# Antibody Fv variants against a DUF86 domain-containing protein

Target, a DUF86 domain-containing protein from Chloroflexota: MKSTTKLLHDMLNAIEAIEIYALLSYDVFLADEKTQDAIMYNLIILGEAANQISDDFQTKYPEIPWSSIIGTRNIIIHGYDQVKLQIVWDIIEKNLKLLKVDLFKIIHSND

Starting Fv, with heavy (H:) and light (L:) chains each numbered sequentially: VH: QVQLVQSGAEVKKPGASVKVSCKASGYDLKDFSIHWVRQAPGQGLEWMGYIDAGKGKTKYNEKFKGKATMTSDTSASTAYMELSSLRSDDTAVYYCAREGDFTRALLYWGQGTTVTVSS VL: DIVMTQSPSTLSASVGDRVTITCKASQSIRYRLAWYQQKPGKAPKLLISDANHLQSGVPSRFSGSGSGTEFTLTISSLQPDDFATYFCQQTYSGTTTFGQGTKLEIK

Modelled complex:
Amino acid sequence: MKSTTKLLHDMLNAIEAIEIYALLSYDVFLADEKTQDAIMYNLIILGEAANQISDDFQTKYPEIPWSSIIGTRNIIIHGYDQVKLQIVWDIIEKNLKLLKVDLFKIIHSND
Amino acid sequence: QVQLVQSGAEVKKPGASVKVSCKASGYDLKDFSIHWVRQAPGQGLEWMGYIDAGKGKTKYNEKFKGKATMTSDTSASTAYMELSSLRSDDTAVYYCAREGDFTRALLYWGQGTTVTVSS
Amino acid sequence: DIVMTQSPSTLSASVGDRVTITCKASQSIRYRLAWYQQKPGKAPKLLISDANHLQSGVPSRFSGSGSGTEFTLTISSLQPDDFATYFCQQTYSGTTTFGQGTKLEIK
Repeated sequence: MKSTTKLLHDMLNAIEAIEIYALLSYDVFLADEKTQDAIMYNLIILGEAANQISDDFQTKYPEIPWSSIIGTRNIIIHGYDQVKLQIVWDIIEKNLKLLKVDLFKIIHSND
Repeated sequence: QVQLVQSGAEVKKPGASVKVSCKASGYDLKDFSIHWVRQAPGQGLEWMGYIDAGKGKTKYNEKFKGKATMTSDTSASTAYMELSSLRSDDTAVYYCAREGDFTRALLYWGQGTTVTVSS
Repeated sequence: DIVMTQSPSTLSASVGDRVTITCKASQSIRYRLAWYQQKPGKAPKLLISDANHLQSGVPSRFSGSGSGTEFTLTISSLQPDDFATYFCQQTYSGTTTFGQGTKLEIK
């Protein structure tokens, strides 16, 4: 069973992996199925780690959009072929950077 | 595409109850929470709470505890919100809505259900 | 609960005008703010999430800014379709709250 600290690091590591895979432009992302699959896999890892964090902890840190992160994982698992790549790219460009900062702050406040 | 379709308008007398339905399509109801928001005539938007059908959990705005009961039927892809002991000030439009991806902002909305409580 | 206060309550403007609507939070909500447009008899429509993230299909004349306690929605050149009521929402706390609304009227 993973500790909360381990789960938070799993989330951070998944974001960092996605950032590496997404170094290129949107047009390159659209054309490269291997990169798409790697990003999708890491979004699943991110959401699964979030899903294992307790409700009490999630309530303590409302700045993390826990429910929507988990919901996105659920959509990917249940409908991979129907996932809109533009939505994935918007998450990468606009949401992950902010989430990474918030996770970093939470991890270091609990050290 | 994601759609939320709500049950039709209701007219009720004070003291009665009403159950509003919200049928989800284009995704599995268990994957995202359904939020309920009310809007009294000529008034703003007021968050009532949510139901997480996947985890079997609810969260209520304190103002509506004891007034509203949120349930779901995942086999029917439908969320419900029941209002009890209706009063005239419960007259409003009631919306169901779902969060967007990686945001708690409400991206998908039902068309609204008008509940009118009058003698 | 976090109180969201919008100003002005009503705004009159002409097609082509640049308008701004302000939303203030009673405590810091960082960047966790959404903007909605609502037309009579219709459900609200999400325009902007996380202060400045424009939703897909929303015209680029809409923009959002701010952080902490003060936020603005800007429409750079009003179109006839933009006359509606606008709501802000804090998406920071588990008990999300809306501003009271700003009605944008022609003239």

Nothing here is measured: all structures and outcomes are computed predictions.

## Round 1: L:H53E

Q: The starting Fv is the first template, the best design so far. Its L:His53, in CDR-L2, rests against target Lys94. What happens to binding when the binder carries L:H53E?

A: Binding is predicted to deteriorate, so the template stays. Glutamate might seem a natural partner for lysine, but the variant cannot be placed reliably. Perhaps the histidine ring offers packing that a carboxylate cannot replace.

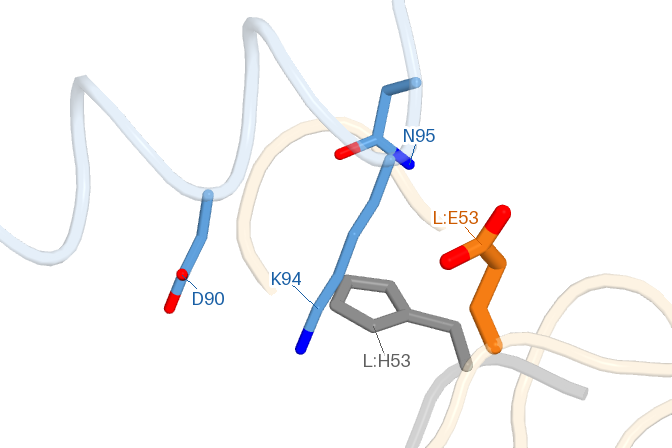
L:H53E, with the old side chain in gray, the new one in orange, and target Asp90, Lys94 and Asn95 in blue. These views use one predicted model apiece and draw its polar contacts as dashes; only those that persist from model to model count as bonds in the text.

## Round 2: H:R98Y

Q: H:Arg98, at the base of CDR-H3, only grazes target Ile75. What would you expect H:R98Y to do to binding strength, if anything?

A: Weaken it greatly, according to the prediction, and arginine is kept. No trustworthy pose emerges. So slight a contact does not explain the loss; the arginine may instead support the loop's shape.

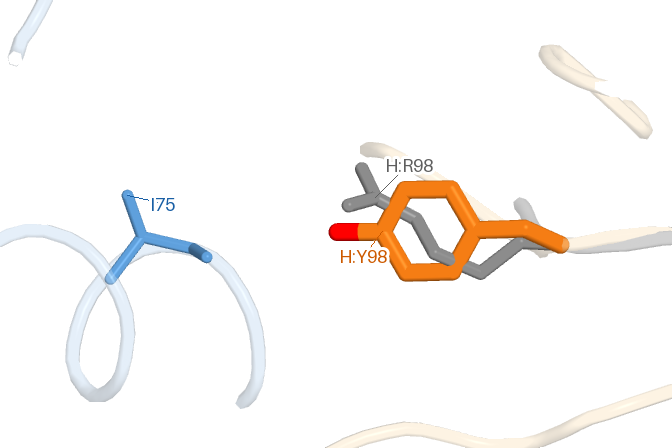
H:R98Y laid onto the template's pose, beside target Ile75.

## Round 3: L:H53W

Q: L:H53W puts a larger ring where L:His53 meets target Lys94. Is this variant predicted to be the better binder?

A: No, it is predicted to be far worse, and histidine stays. The new contacts are uncertain. With both glutamate and tryptophan losing ground, the site may prefer a compact, largely neutral side chain.

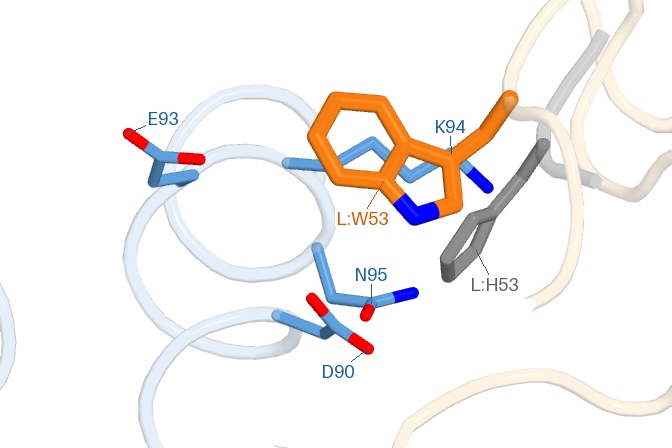
L:H53W with target Asp90, Glu93, Lys94 and Asn95.

## Round 4: H:F102M

Q: H:Phe102 of CDR-H3 nestles among the target's helices, touching Leu43, Leu46, Ile69, Thr72, Ile91, Asn95, Leu96 and Leu99. What happens to binding with H:F102M?

A: Predicted binding deteriorates, and the template is unchanged. The pose is unreliable, but a flexible methionine plausibly fills this mostly hydrophobic pocket less well than a broad, rigid ring.

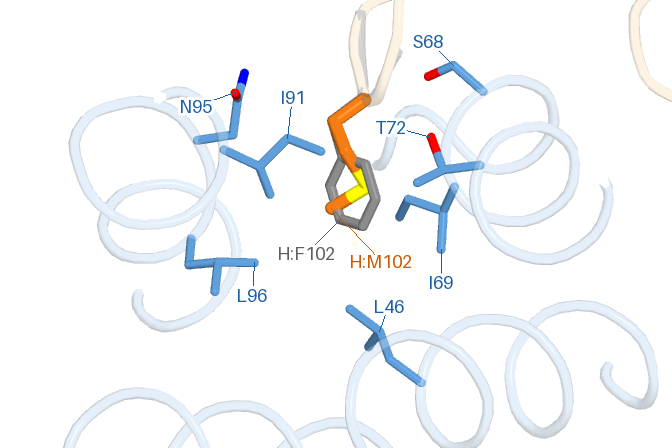
H:F102M among target residues including Leu46, Ile69, Ile91 and Leu96.

## Round 5: H:F102N

Q: H:F102N replaces the same pocket-filling phenylalanine with a small amide. What would you expect this to do to binding?

A: It is predicted to weaken binding sharply, and the substitution is dropped. There is no dependable structure to inspect. Asparagine would probably leave space unfilled and give up water for surroundings with few hydrogen-bond partners.

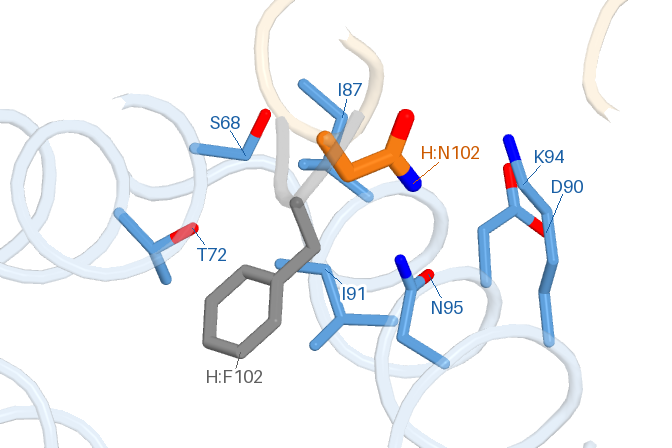
H:F102N with target residues including Ser68, Thr72, Ile91 and Asn95.

## Round 6: H:F102L

Q: H:F102L offers the target's leucine- and isoleucine-lined pocket a branched side chain in place of H:Phe102. Is this variant predicted to bind better?

A: No, the prediction is far worse, so phenylalanine remains. Although the pose is unresolved, the series suggests that hydrophobicity alone is insufficient. Methionine, which loses least, may mimic the ring's reach better than the shorter leucine or asparagine.

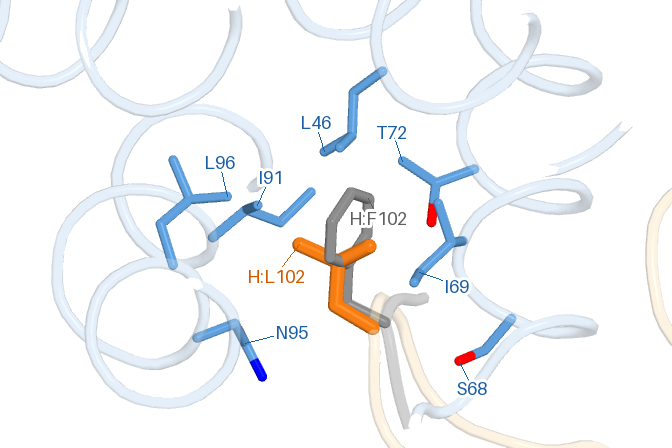
H:F102L among target residues including Leu46, Ile69, Thr72 and Leu96.

## Round 7: H:G100H

Q: H:Gly100 in CDR-H3 makes only glancing contact with target Ser68. What happens to binding when the binder carries H:G100H?

A: Modelled binding deteriorates severely, and glycine is retained. The variant has no well-defined placement. Glycine may permit a backbone turn or a tight fit that positions nearby H:Phe102.

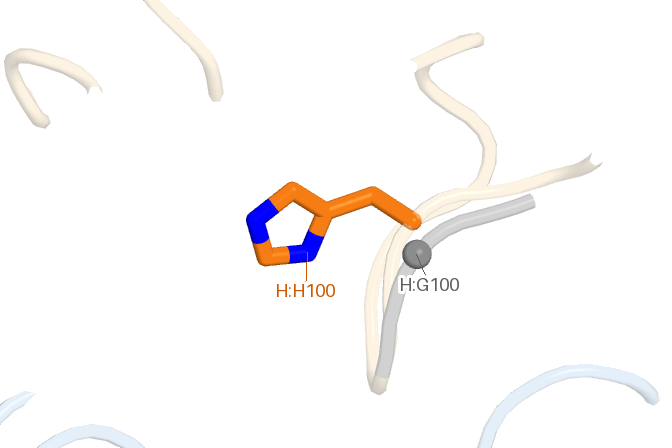
H:G100H, with no target residue near enough to be drawn.

## Round 8: L:Y31W

Q: L:Tyr31 in CDR-L1 lies against target Leu98 and hydrogen-bonds to target Asp102. What effect, if any, would you expect from L:Y31W?

A: Much weaker binding is predicted, and the template stands. The new contacts cannot be assigned with confidence, but the bulkier indole may be hard to accommodate beside this target helix.

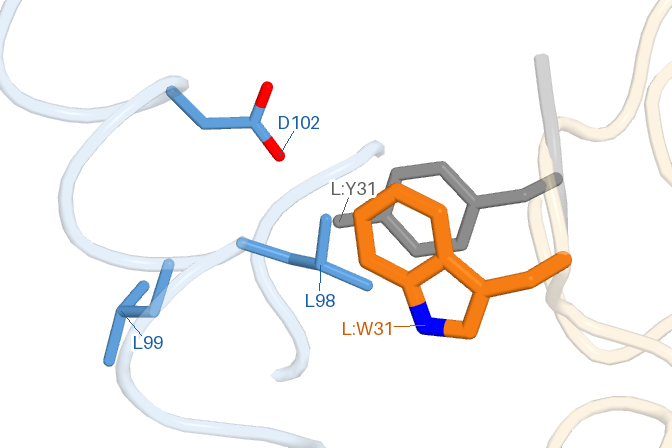
L:Y31W with target Leu98, Leu99 and Asp102.

## Round 9: L:R32Y

Q: L:Arg32 in CDR-L1 forms a salt bridge with target Asp102, hydrogen-bonds to the backbone of target Glu63 and touches target Pro65. Is the L:R32Y variant predicted to be the better binder?

A: Yes, it is predicted to be better and becomes the template. L:Tyr32 leans on target Glu63 and Asp102 and hydrogen-bonds to the latter. Its ring may provide firmer packing while preserving a polar link.

Elsewhere, H:Ser33 gains a hydrogen bond to target Ser67, and H:Lys55 a salt bridge to target Asp55. H:Asp31 loses target His78 and bonds to target Asn74 through its side chain instead of its backbone. Some of the benefit may therefore come from a wider adjustment.

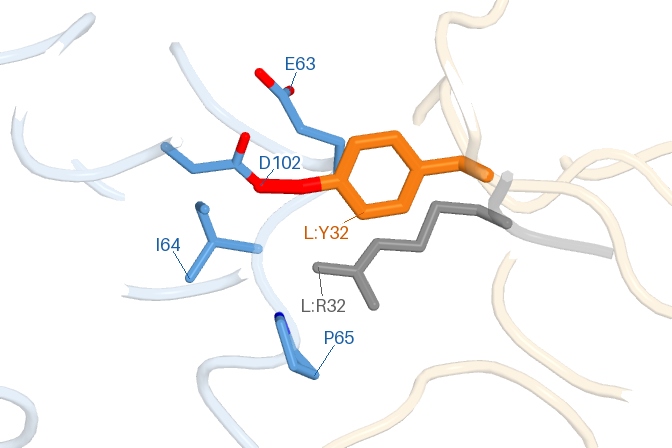
L:R32Y with target Glu63, Ile64, Pro65 and Asp102.

## Round 10: L:Y32I

Q: The template's L:Tyr32 contacts target Glu63 and hydrogen-bonds to target Asp102. What happens to binding with L:Y32I?

A: Predicted binding falls steeply, so tyrosine stays. Isoleucine still touches target Glu63 but loses Asp102. Hydrogen bonds from H:Ser33 to target Ser67 and from H:Arg104 to the backbone of target Pro62 also disappear, although H:Asp31 regains its earlier bonds. Arginine and tyrosine can both donate a hydrogen bond to target Asp102, which probably explains their advantage over isoleucine.

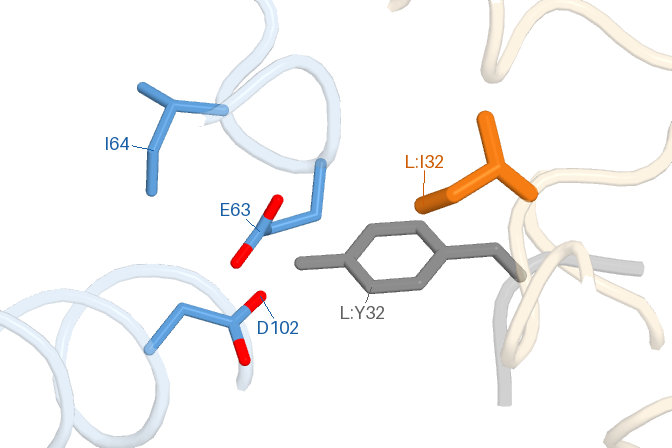
L:Y32I with target Glu63, Ile64 and Asp102.

## Round 11: H:K55A

Q: H:Lys55 in CDR-H2 makes a salt bridge with target Asp55 and a hydrogen bond to target Gln58. What would you expect H:K55A to do to binding strength?

A: Probably nothing: the prediction is about level, and the template keeps lysine. Alanine makes no lasting contact with the target. The lysine's interactions may barely repay the cost of immobilizing it and displacing water.

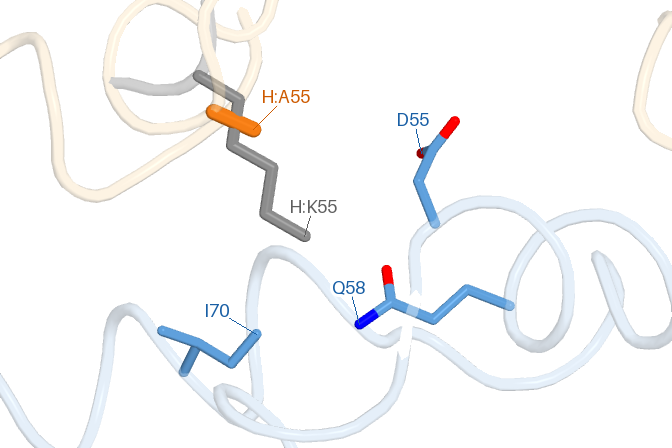
H:K55A with target Asp55, Gln58 and Ile70.

## Round 12: L:Y31G

Q: In this template, L:Tyr31 rests on target Leu98 and hydrogen-bonds to both its backbone and target Asp102. Is the L:Y31G variant predicted to bind better?

A: No, it is predicted to be comparable and is not carried forward. Glycine has no stable target contact, and L:Arg30 loses a salt bridge to target Glu63. However, L:Tyr32 now packs against target Leu98, which may compensate for the missing ring.

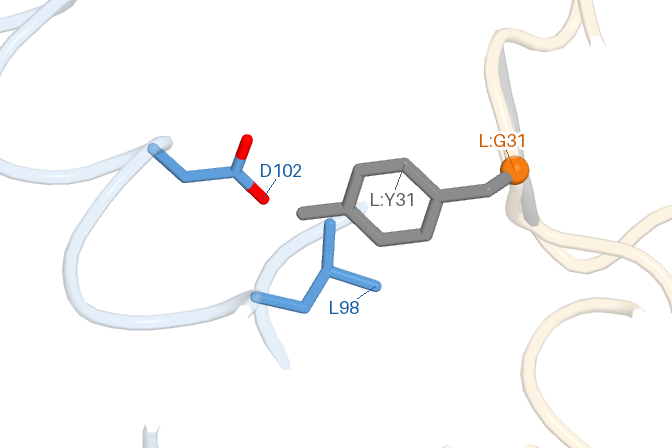
L:Y31G with target Leu98 and Asp102.

## Round 13: L:Q55W

Q: L:Gln55 in CDR-L2 just brushes target Lys94. What happens to binding when the binder carries L:Q55W?

A: Binding is computed to deteriorate, and glutamine stays. Tryptophan finds no consistent partner on the target, so its bulk adds no evident packing. The contacts do not explain the decline.

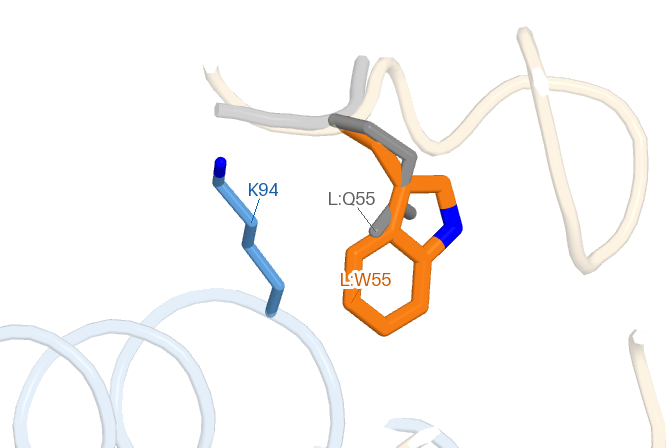
L:Q55W with target Lys94.

## Round 14: L:Y31K

Q: L:Tyr31 still engages target Leu98 and Asp102. What would you expect L:Y31K to do to binding, if anything?

A: It is predicted to strengthen binding, and this variant becomes the template. Lysine makes no persistent target contact. As with glycine, L:Tyr32 picks up target Leu98 and L:Arg30 loses its bridge to target Glu63, so contacts alone do not explain the gain. One possibility is that the positive charge attracts target Asp102 from a distance, which glycine cannot do, without the rigid bulk of tryptophan.

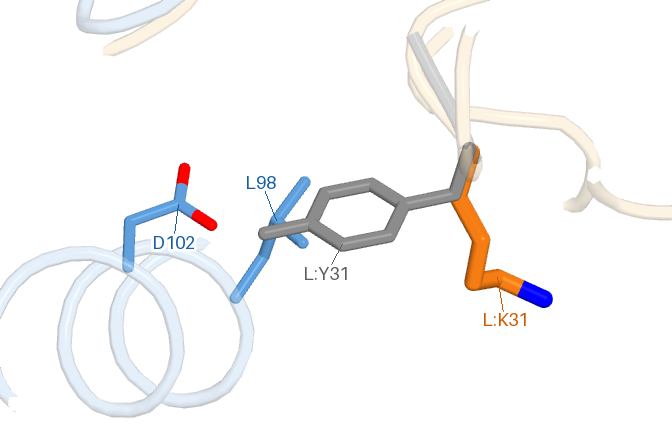
L:Y31K with target Leu98 and Asp102.

## Round 15: H:D101Y

Q: H:Asp101 in CDR-H3 sits against target Ile87 and Ile91. Is the H:D101Y variant predicted to be the better binder?

A: Yes, it is predicted to be far better and takes over as the template. Tyrosine touches the same isoleucines, and its ring probably suits their nonpolar surface much better than a carboxylate, which is costly to shield from water. H:Asp31 also shifts, trading its side-chain hydrogen bond to target Asn74 for a backbone one, touching target Ile75 and bonding to target His78.

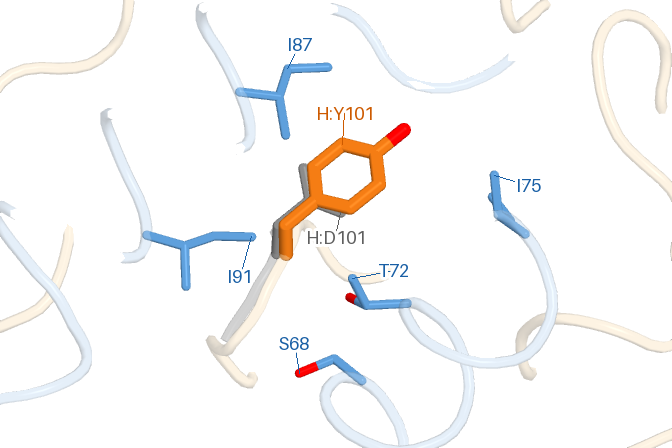
H:D101Y with target Ser68, Thr72, Ile75, Ile87 and Ile91.

## Round 16: H:D31T

Q: H:Asp31 in CDR-H1 lies against target Asn74 and Ile75, with hydrogen bonds from its backbone to target Asn74 and from its side chain to target His78. What happens to binding with H:D31T?

A: Predicted binding deteriorates, and aspartate is kept. Threonine retains only the packing against target Asn74, while H:Lys55 exchanges a hydrogen bond to target Asn51 for a salt bridge to target Asp55. The lost bonds and packing at H:31 are the likely cost.

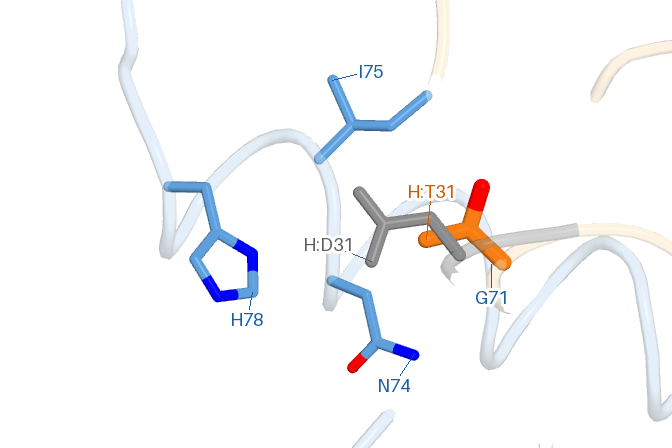
H:D31T with target Gly71, Asn74, Ile75 and His78.

## The resulting design

The best design overall carries L:Y31K, L:R32Y and H:D101Y. It is predicted to bind far better than the starting Fv, and its interface is modelled with confidence.

Its sequence: VH: QVQLVQSGAEVKKPGASVKVSCKASGYDLKDFSIHWVRQAPGQGLEWMGYIDAGKGKTKYNEKFKGKATMTSDTSASTAYMELSSLRSDDTAVYYCAREGYFTRALLYWGQGTTVTVSS VL: DIVMTQSPSTLSASVGDRVTITCKASQSIRKYLAWYQQKPGKAPKLLISDANHLQSGVPSRFSGSGSGTEFTLTISSLQPDDFATYFCQQTYSGTTTFGQGTKLEIK

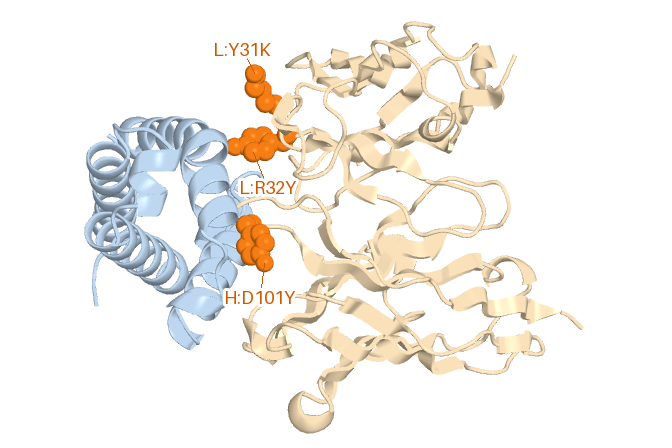
The whole final complex, with the target in pale blue, the binder in pale orange and side chains that differ from the start as orange spheres.

## What this target wants from a binder

The predictions favor aromatic side chains in CDR-H3 against the target's hydrophobic helical surfaces: H:Phe102 in the pocket around target Leu46, Ile69 and Leu96, and H:Tyr101 on target Ile87 and Ile91. They also favor keeping H:Arg98 and H:Gly100, possibly to shape that loop.

Around this core, they favor a ring with a hydrogen-bond donor at L:32 to reach target Asp102, lysine at L:31, aspartate at H:31 for target His78, and histidine at L:53 beside target Lys94. The polar contacts of H:Lys55 appear dispensable.

The predictions argue against nonaromatic replacements for H:Phe102, an acid at H:101 or L:53, a short nonpolar residue at L:32, and tryptophan at L:31, L:53 or L:55.